# Fitting a minibinder to a TetR-type protein

How does a small protein grip a surface that mixes greasy side chains with polar and acidic ones? It must cover the nonpolar parts without burying charges that have no partner. Here a 73-residue helical minibinder faces that problem on an HTH TetR-type domain-containing protein from Pseudomonadota. All structures and binding effects below are model predictions, not experimental findings.

Target: MNAVNTSQKNIELDISSQIVEAAHNRFRHYGYGKTTMAEIAADIGMSAANLYRYFKNKQDIIAECANRSMCERLDRLRVAIRKPELSAIERLKAYVLTDLVISQEMAENDEKINELVNNITLQRPDMVYSKIEAENAVIEEILSYGNETGEFAIDDISNTANTIHMSLVIFNVPTFMSLYSLEEFGEKAVSVIELIVSGLAKHNQAI

Starting binder: DDDEEIEKLIEKIEDLLKKDFTKETIKEIFNLLRKLVKKMKKNGKPSKDIISQVISAAAQLKQKIYNFYKSKS

Modelled complex:
Amino acid sequence: MNAVNTSQKNIELDISSQIVEAAHNRFRHYGYGKTTMAEIAADIGMSAANLYRYFKNKQDIIAECANRSMCERLDRLRVAIRKPELSAIERLKAYVLTDLVISQEMAENDEKINELVNNITLQRPDMVYSKIEAENAVIEEILSYGNETGEFAIDDISNTANTIHMSLVIFNVPTFMSLYSLEEFGEKAVSVIELIVSGLAKHNQAI
Amino acid sequence: DDDEEIEKLIEKIEDLLKKDFTKETIKEIFNLLRKLVKKMKKNGKPSKDIISQVISAAAQLKQKIYNFYKSKS
């Protein structure tokens, strides 16, 4: 692959990112239903015809918005858990507390973000699966680390990670963020992690 | 009353979770969850028992989506 082809592809990714960012801002402010391809193009000084060269329709843009949001969430989770000074339990705590902060940030946006999330969930359950799988992989990394250091002795890392992930569901739904204060949620999240880890350690001490 | 309406929505979701998992069933469950969450948000602080039931339903749906698509990969 020559440098000219790589440079052209990078330029196209930059333009696609501008389109997605403009669309995301409109979806957040006006909602999915009240946003048109022409309005998105106008926001960034682009013709509608030129916009169609990058995305076939509004659904393709919203799917890419959702994909970028998922990638940003995963990047933040990975940064939070990959600090070398943290023990395995501290990494699990960092995971759930970071996820909670992200959910609180989403809940503080206007109600149009819920419309976007609902649209993706209804139309693309395969993307929900991909999100779950990617989040499971982050937890698996933490559990593997804990096995390596001797903090844990887990036989089935994949199943254990999925079980942990499913028990943390209350902390990553933005709509639930009004049920408790952030401080109360943080205390609950830490308590859940401590209970889980106690179960993992006691598994190894059975006589 | 309002807690009774929430409990009926939870029961509907749980009944649908027992059926064959199809796009139509997923869509109906998501619509019911959306209604349930809106009622909980509007009604203030639901009881601990209601919160526990909602968390259980959400976790079950998430697990069923995961299992369904994992079996196809």
């Amino acid at each position: 692959m020559n440098a000219v082809n790589t440079s052209q592809k990078n330029i196209e990714l930059d333009i696609s990112s501008q389109i997605v960012e403009a669309a995301h801002n409109r979806f957040r402010h006006y909602g999915y239903g009240k946003t048109t391809m022409a309005e998105i193009a106008a926001d960034i000084g682009m013709s509608a015809a030129n916009l169609y060269r990058y995305f076939k329709n509004k659904q393709d843009i919203i799917a890419e918005c959702a994909n970028r949001s998922m990638c940003e969430r995963l990047d933040r989770l990975r940064v939070a858990i990959r600090k070398p000074e943290l023990s395995a339990i501290e990494r699990l705590k960092a995971y759930v507390l970071t996820d909670l902060v992200i959910s609180q940030e989403m809940a503080e946006n206007d109600e149009k973000i819920n419309e976007l999330v609902n649209n993706i969930t209804l139309q693309r359950p395969d993307m929900v699966y991909s999100k779950i799988e990617a989040e499971n992989a982050v937890i698996e990394e933490i559990l593997s680390y804990g096995n390596e250091t001797g903090e844990f002795a887990i036989d089935d890392i994949s199943n254990t990670a999925n079980t942990i992930h499913m028990s943390l569901v209350i902390f990553n739904v933005p709509t639930f963020m009004s049920l408790y204060s952030l401080e109360e949620f943080g205390e609950k999240a830490v308590s859940v992690i401590e209970l889980i880890v106690s179960g993992l350690a006691k598994h190894n001490q059975a006589i | 009353d309002d807690d009774e309406e929430i409990e009926k929505l939870i029961e509907k979701i749980e009944d649908l979770l027992k059926k064959d998992f199809t796009k139509e069933t997923i869509k109906e469950i998501f619509n019911l969850l959306r209604k349930l969450v809106k009622k909980m948000k509007k009604n203030g602080k639901p009881s601990k028992d209601i919160i526990s039931q909602v968390i259980s339903a959400a976790a079950q749906l998430k697990q069923k989506i995961y299992n369904f698509y994992k079996s196809k990969s």

Every substitution is made in the binder and judged against the current lead, initially the starting design.

## The loop and helix 3

Problem 1. The binder's loop residue Pro46 rests on target Leu179. Does changing proline 46 to lysine strengthen binding?

Solution. No, predicted binding stays about the same. Lysine also reaches Leu179, so its hydrocarbon stem probably stands in for the ring. Proline stays.

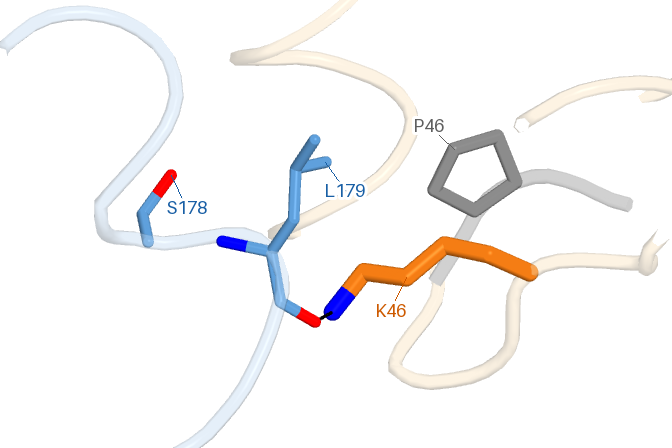
Proline 46 to lysine near target Ser178 and Leu179, with the old side chain gray, the new one orange and target residues blue. In every panel, a dashed line is a polar contact in that particular model; the text counts only contacts that most of the models share.

Problem 2. In helix 3, Lys62 lies against target Ile132 and Met166. Is the lysine 62 to tyrosine variant a poorer binder than the current lead?

Solution. No, it is predicted to be better, and it becomes the lead. The binder shifts, with Tyr62 meeting target Val128, Ile132, Val169 and Val173, and binder Ala59 now covering Met166. An aromatic ring likely suits this greasy patch better than a charge.

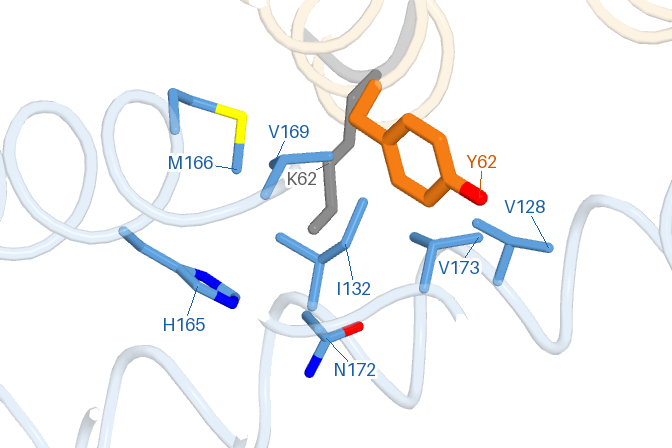
Lysine 62 to tyrosine among target Val128, Ile132, Met166, Val169 and Val173.

Problem 3. In the same helix, Ile55 touches target Ile170, and Tyr69 touches Pro125, Asp126 and Tyr129. Which way does affinity move with isoleucine 55 to alanine plus tyrosine 69 to glutamate?

Solution. Upward, in the prediction, and both carry forward. Each keeps its partners, while binder Tyr66 gains a hydrogen bond to target Glu133. That bond may help, but neither substitution can be credited alone.

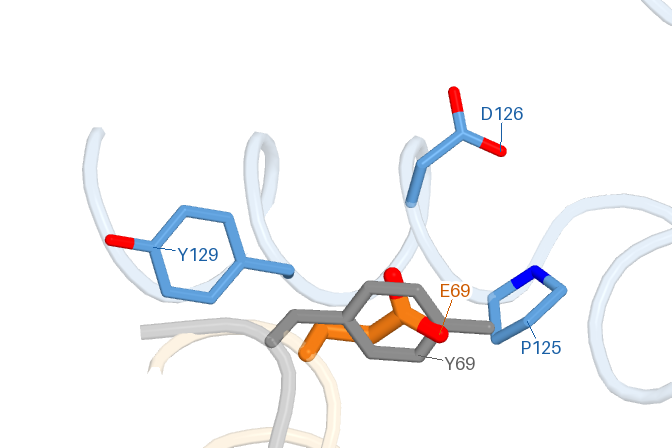
Tyrosine 69 to glutamate beside target Pro125, Asp126 and Tyr129.

Problem 4. Arg34, in helix 2, contacts target Asn114, and Tyr62 sits among the target's valines. Does arginine 34 to threonine with tyrosine 62 to tryptophan strengthen binding?

Solution. No, predicted binding weakens, and the lead stands. Thr34 still meets Asn114, and Trp62 covers the valines and Ile132. These contacts do not explain the loss, which could come from either substitution.

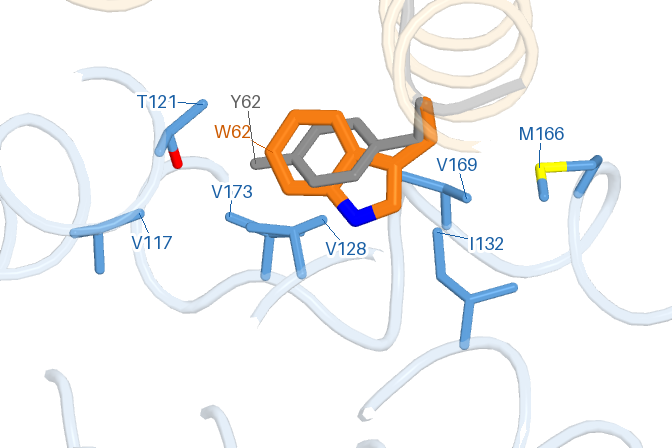
Tyrosine 62 to tryptophan near target Val128, Ile132, Val169 and Val173.

## Around the far end of helix 3

Problem 5. Lys70 leans on target Tyr129. Is the lysine 70 to leucine variant a poorer binder?

Solution. Yes, it is predicted to be poorer and is set aside. Leucine still touches Tyr129, but the hydrogen bond from binder Tyr66 to target Glu133 disappears. A flexible, charged side chain may suit this edge better.

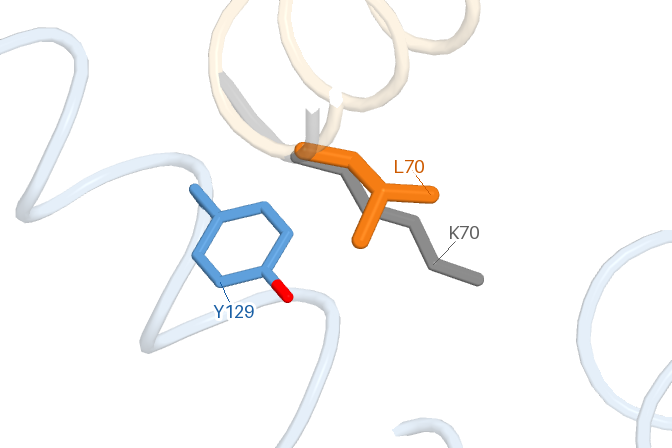
Lysine 70 to leucine beside target Tyr129.

Problem 6. Starting again from Lys70 on target Tyr129, where does affinity go with lysine 70 to tyrosine?

Solution. Computed affinity goes down, so lysine remains. The new ring finds no lasting contact with the target. Both replacements remove a positive charge near an acidic stretch of the target, a possible shared cause.

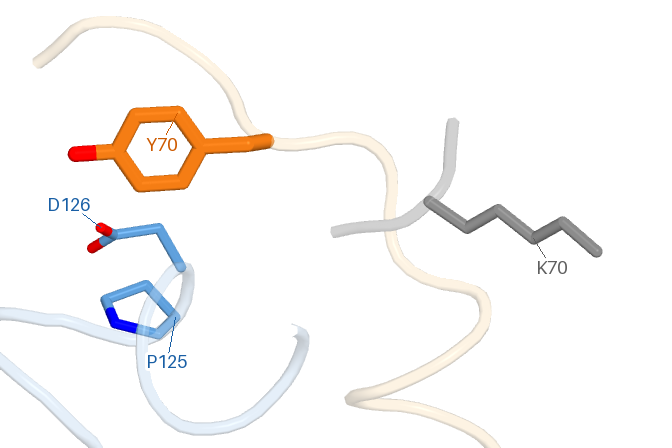
Lysine 70 to tyrosine near target Pro125 and Asp126, with the old binder overlaid on the new pose.

Problem 7. Gln63 hydrogen-bonds to target Asn162 and touches Met166, while Ile65 rests on Val128. Does glutamine 63 to methionine with isoleucine 65 to tryptophan strengthen binding?

Solution. No, predicted binding is much weaker, and both are dropped. The binder has no reliable placement, so new contacts cannot be read. Methionine cannot make glutamine's hydrogen bond and tryptophan may be too bulky, but this step cannot separate those effects.

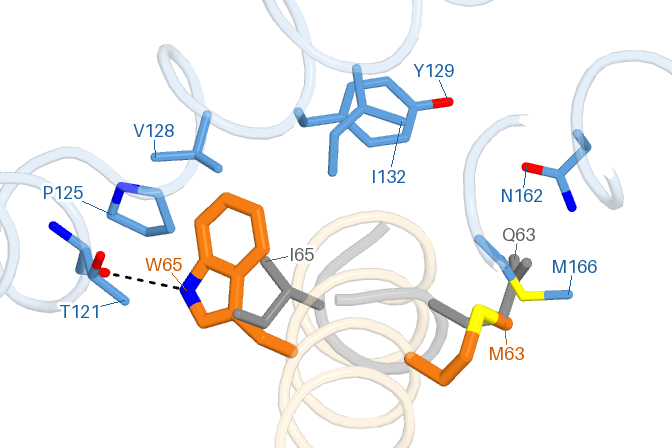
Isoleucine 65 to tryptophan and glutamine 63 to methionine near target Val128, Asn162 and Met166.

Problem 8. Lys23, in helix 2, grazes target Leu122. Tyr66 lies against target Tyr129 and Ile132 and hydrogen-bonds to Glu133. Does lysine 23 to arginine with tyrosine 66 to aspartate make a poorer binder?

Solution. Yes, a far poorer one by prediction, and the lead is unchanged. Arg23 bonds to the backbone of Leu122, but Asp66 puts a negative charge near Glu133 in place of the hydrogen bond. Repulsion is the likely cause, though aspartate is not tested alone.

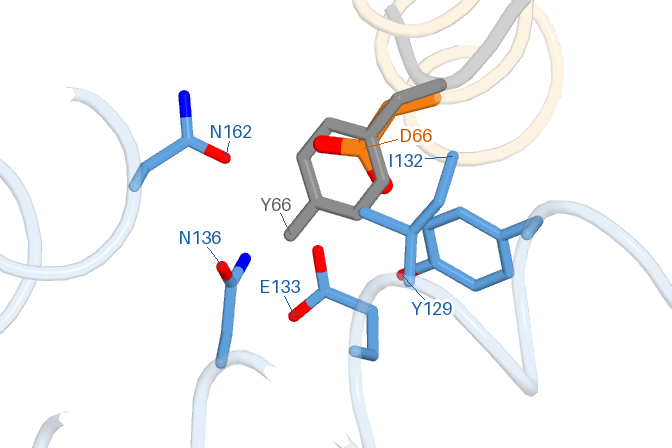
Tyrosine 66 to aspartate near target Tyr129, Ile132 and Glu133.

Problem 9. Glu69 spans target Pro125, Asp126 and Tyr129. Which way does affinity move with glutamate 69 to aspartate?

Solution. Sharply downward, in the model, so glutamate stays. Asp69 touches Tyr129 and bonds to the backbone of Asp126, but loses Pro125, and binder Tyr66 loses its bond to Glu133. With the charge unchanged, reach probably matters, as may aspartate's weaker preference for helices.

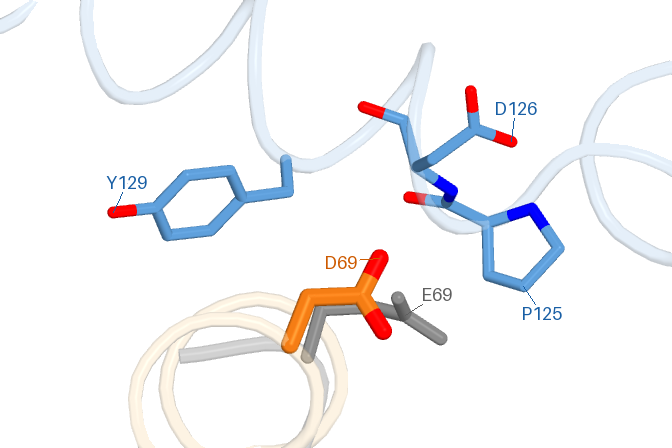
Glutamate 69 to aspartate beside target Pro125, Asp126 and Tyr129.

## Helix 2 and its neighbors on helix 3

Problem 10. Phe30, in helix 2, contacts target Val117 and Asn118, and Gln63 bonds to Asn162. Does phenylalanine 30 to histidine with glutamine 63 to methionine strengthen binding?

Solution. No, modelled binding is about the same, and neither is kept. His30 hydrogen-bonds to target Thr121, while Met63 keeps Met166 but loses Asn162. The effects may cancel. Since methionine is tolerated here, tryptophan 65 becomes the likelier culprit in step 7.

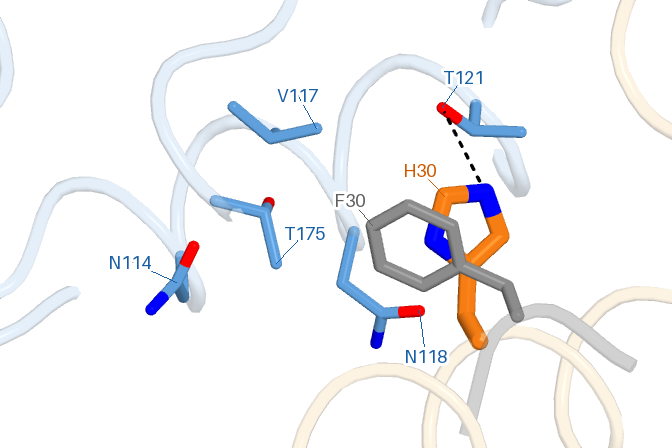
Phenylalanine 30 to histidine near target Val117, Asn118 and Thr121.

Problem 11. Ala55, in helix 3, touches target Ile170. Is the alanine 55 to methionine variant a poorer binder?

Solution. No, it is predicted to be equivalent, and alanine stays. Methionine meets only the same Ile170, so extra length apparently adds little.

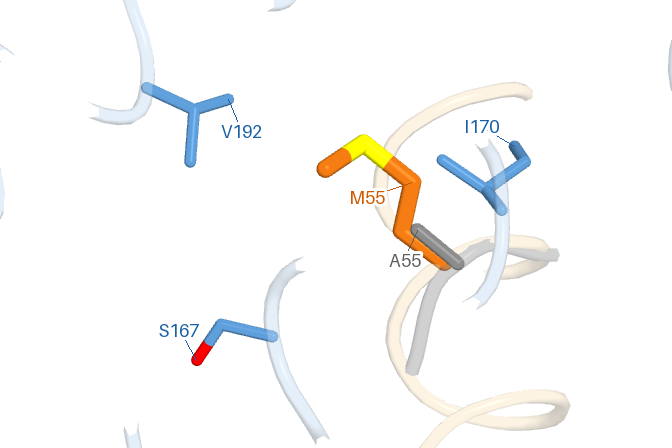
Alanine 55 to methionine near target Ser167, Ile170 and Val192.

Problem 12. Lys41, in helix 2, rests on target Ser178. Where does affinity go with lysine 41 to phenylalanine?

Solution. Downward, by prediction, so lysine stays. The ring reaches target Ile170, Lys188 and Val192, but the binder shifts. Binder Lys27 leaves Leu122, Met40 leaves Leu179, and Lys45 loses its salt bridge to Glu184. The new contacts probably fail to repay those losses.

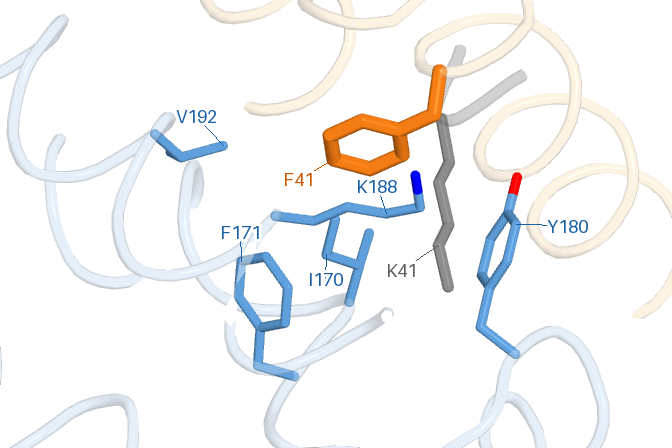
Lysine 41 to phenylalanine near target Ile170, Lys188 and Val192, with the old binder overlaid on the new pose.

Problem 13. The current lead still has Phe30 against target Val117 and Asn118. Does phenylalanine 30 to leucine strengthen binding?

Solution. Yes, predicted binding strengthens, making this the current lead. Leu30 nestles against target Asn118, Thr121 and Leu122. A compact, branched side chain may fit this helical face better than a flat ring.

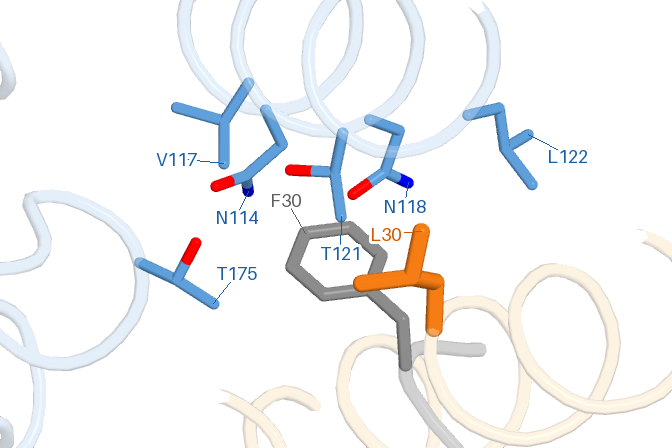
Phenylalanine 30 to leucine near target Asn118, Thr121 and Leu122.

Problem 14. One turn away, Ile26 touches target Leu122. Is the isoleucine 26 to alanine variant a poorer binder?

Solution. Yes, it is predicted to be poorer, and isoleucine is retained. Alanine seems too short to hold Leu122, and a new salt bridge from binder Lys38 to target Glu111 does not compensate.

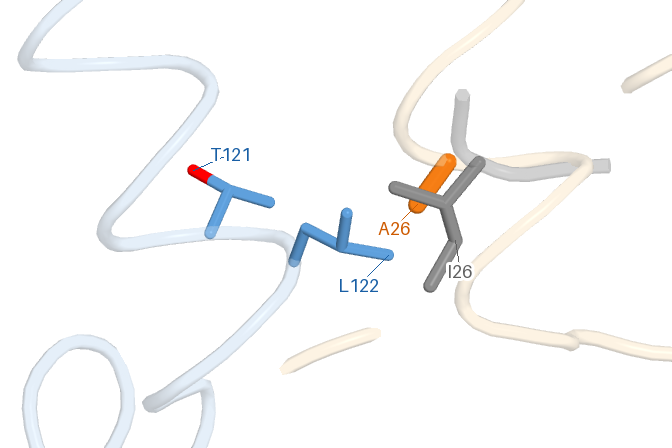
Isoleucine 26 to alanine beside target Thr121 and Leu122.

Problem 15. Val54, in helix 3, meets target Phe176. Which way does affinity move with valine 54 to leucine?

Solution. Predicted affinity stays put, and valine remains. Leucine touches the same ring, suggesting that either size serves.

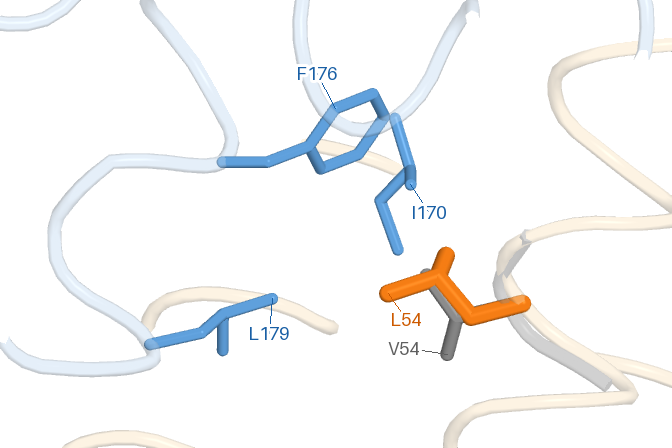
Valine 54 to leucine near target Ile170, Phe176 and Leu179.

## What this target wants

The best design comes from step 13 and is predicted to bind far better than the start, with a confidently modelled interface. It carries Leu30, Ala55, Tyr62 and Glu69.

Final binder: DDDEEIEKLIEKIEDLLKKDFTKETIKEILNLLRKLVKKMKKNGKPSKDIISQVASAAAQLYQKIYNFEKSKS

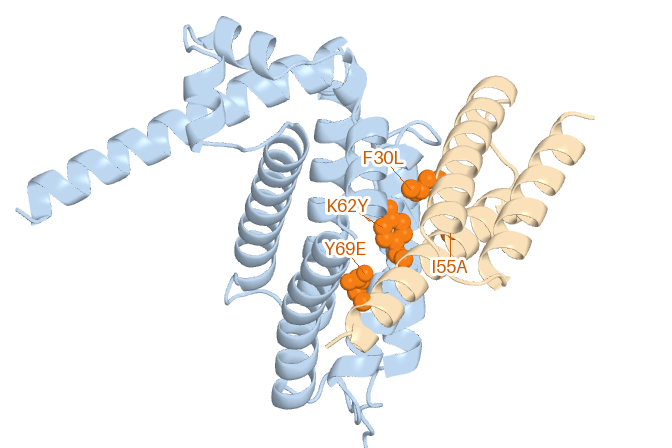
The final complex, with the target pale blue, the binder pale orange and side chains that differ from the start as orange spheres.

The predictions favor tyrosine at binder position 62, in the greasy patch of target Val128, Ile132, Val169 and Val173, and branched nonpolar residues at 26 and 30 against target Leu122. Along target Tyr129 they favor Tyr66, bonded to Glu133, with glutamate at 69 and lysine at 70. Binder positions 54 and 55 accept nonpolar side chains of different sizes against target Phe176 and Ile170.

They disfavor shortening binder residues 26 or 69, leucine or tyrosine at 70, and phenylalanine at 41. On the less certain evidence of paired substitutions, they also argue against tryptophan at 62 or 65 and a negative charge facing target Glu133.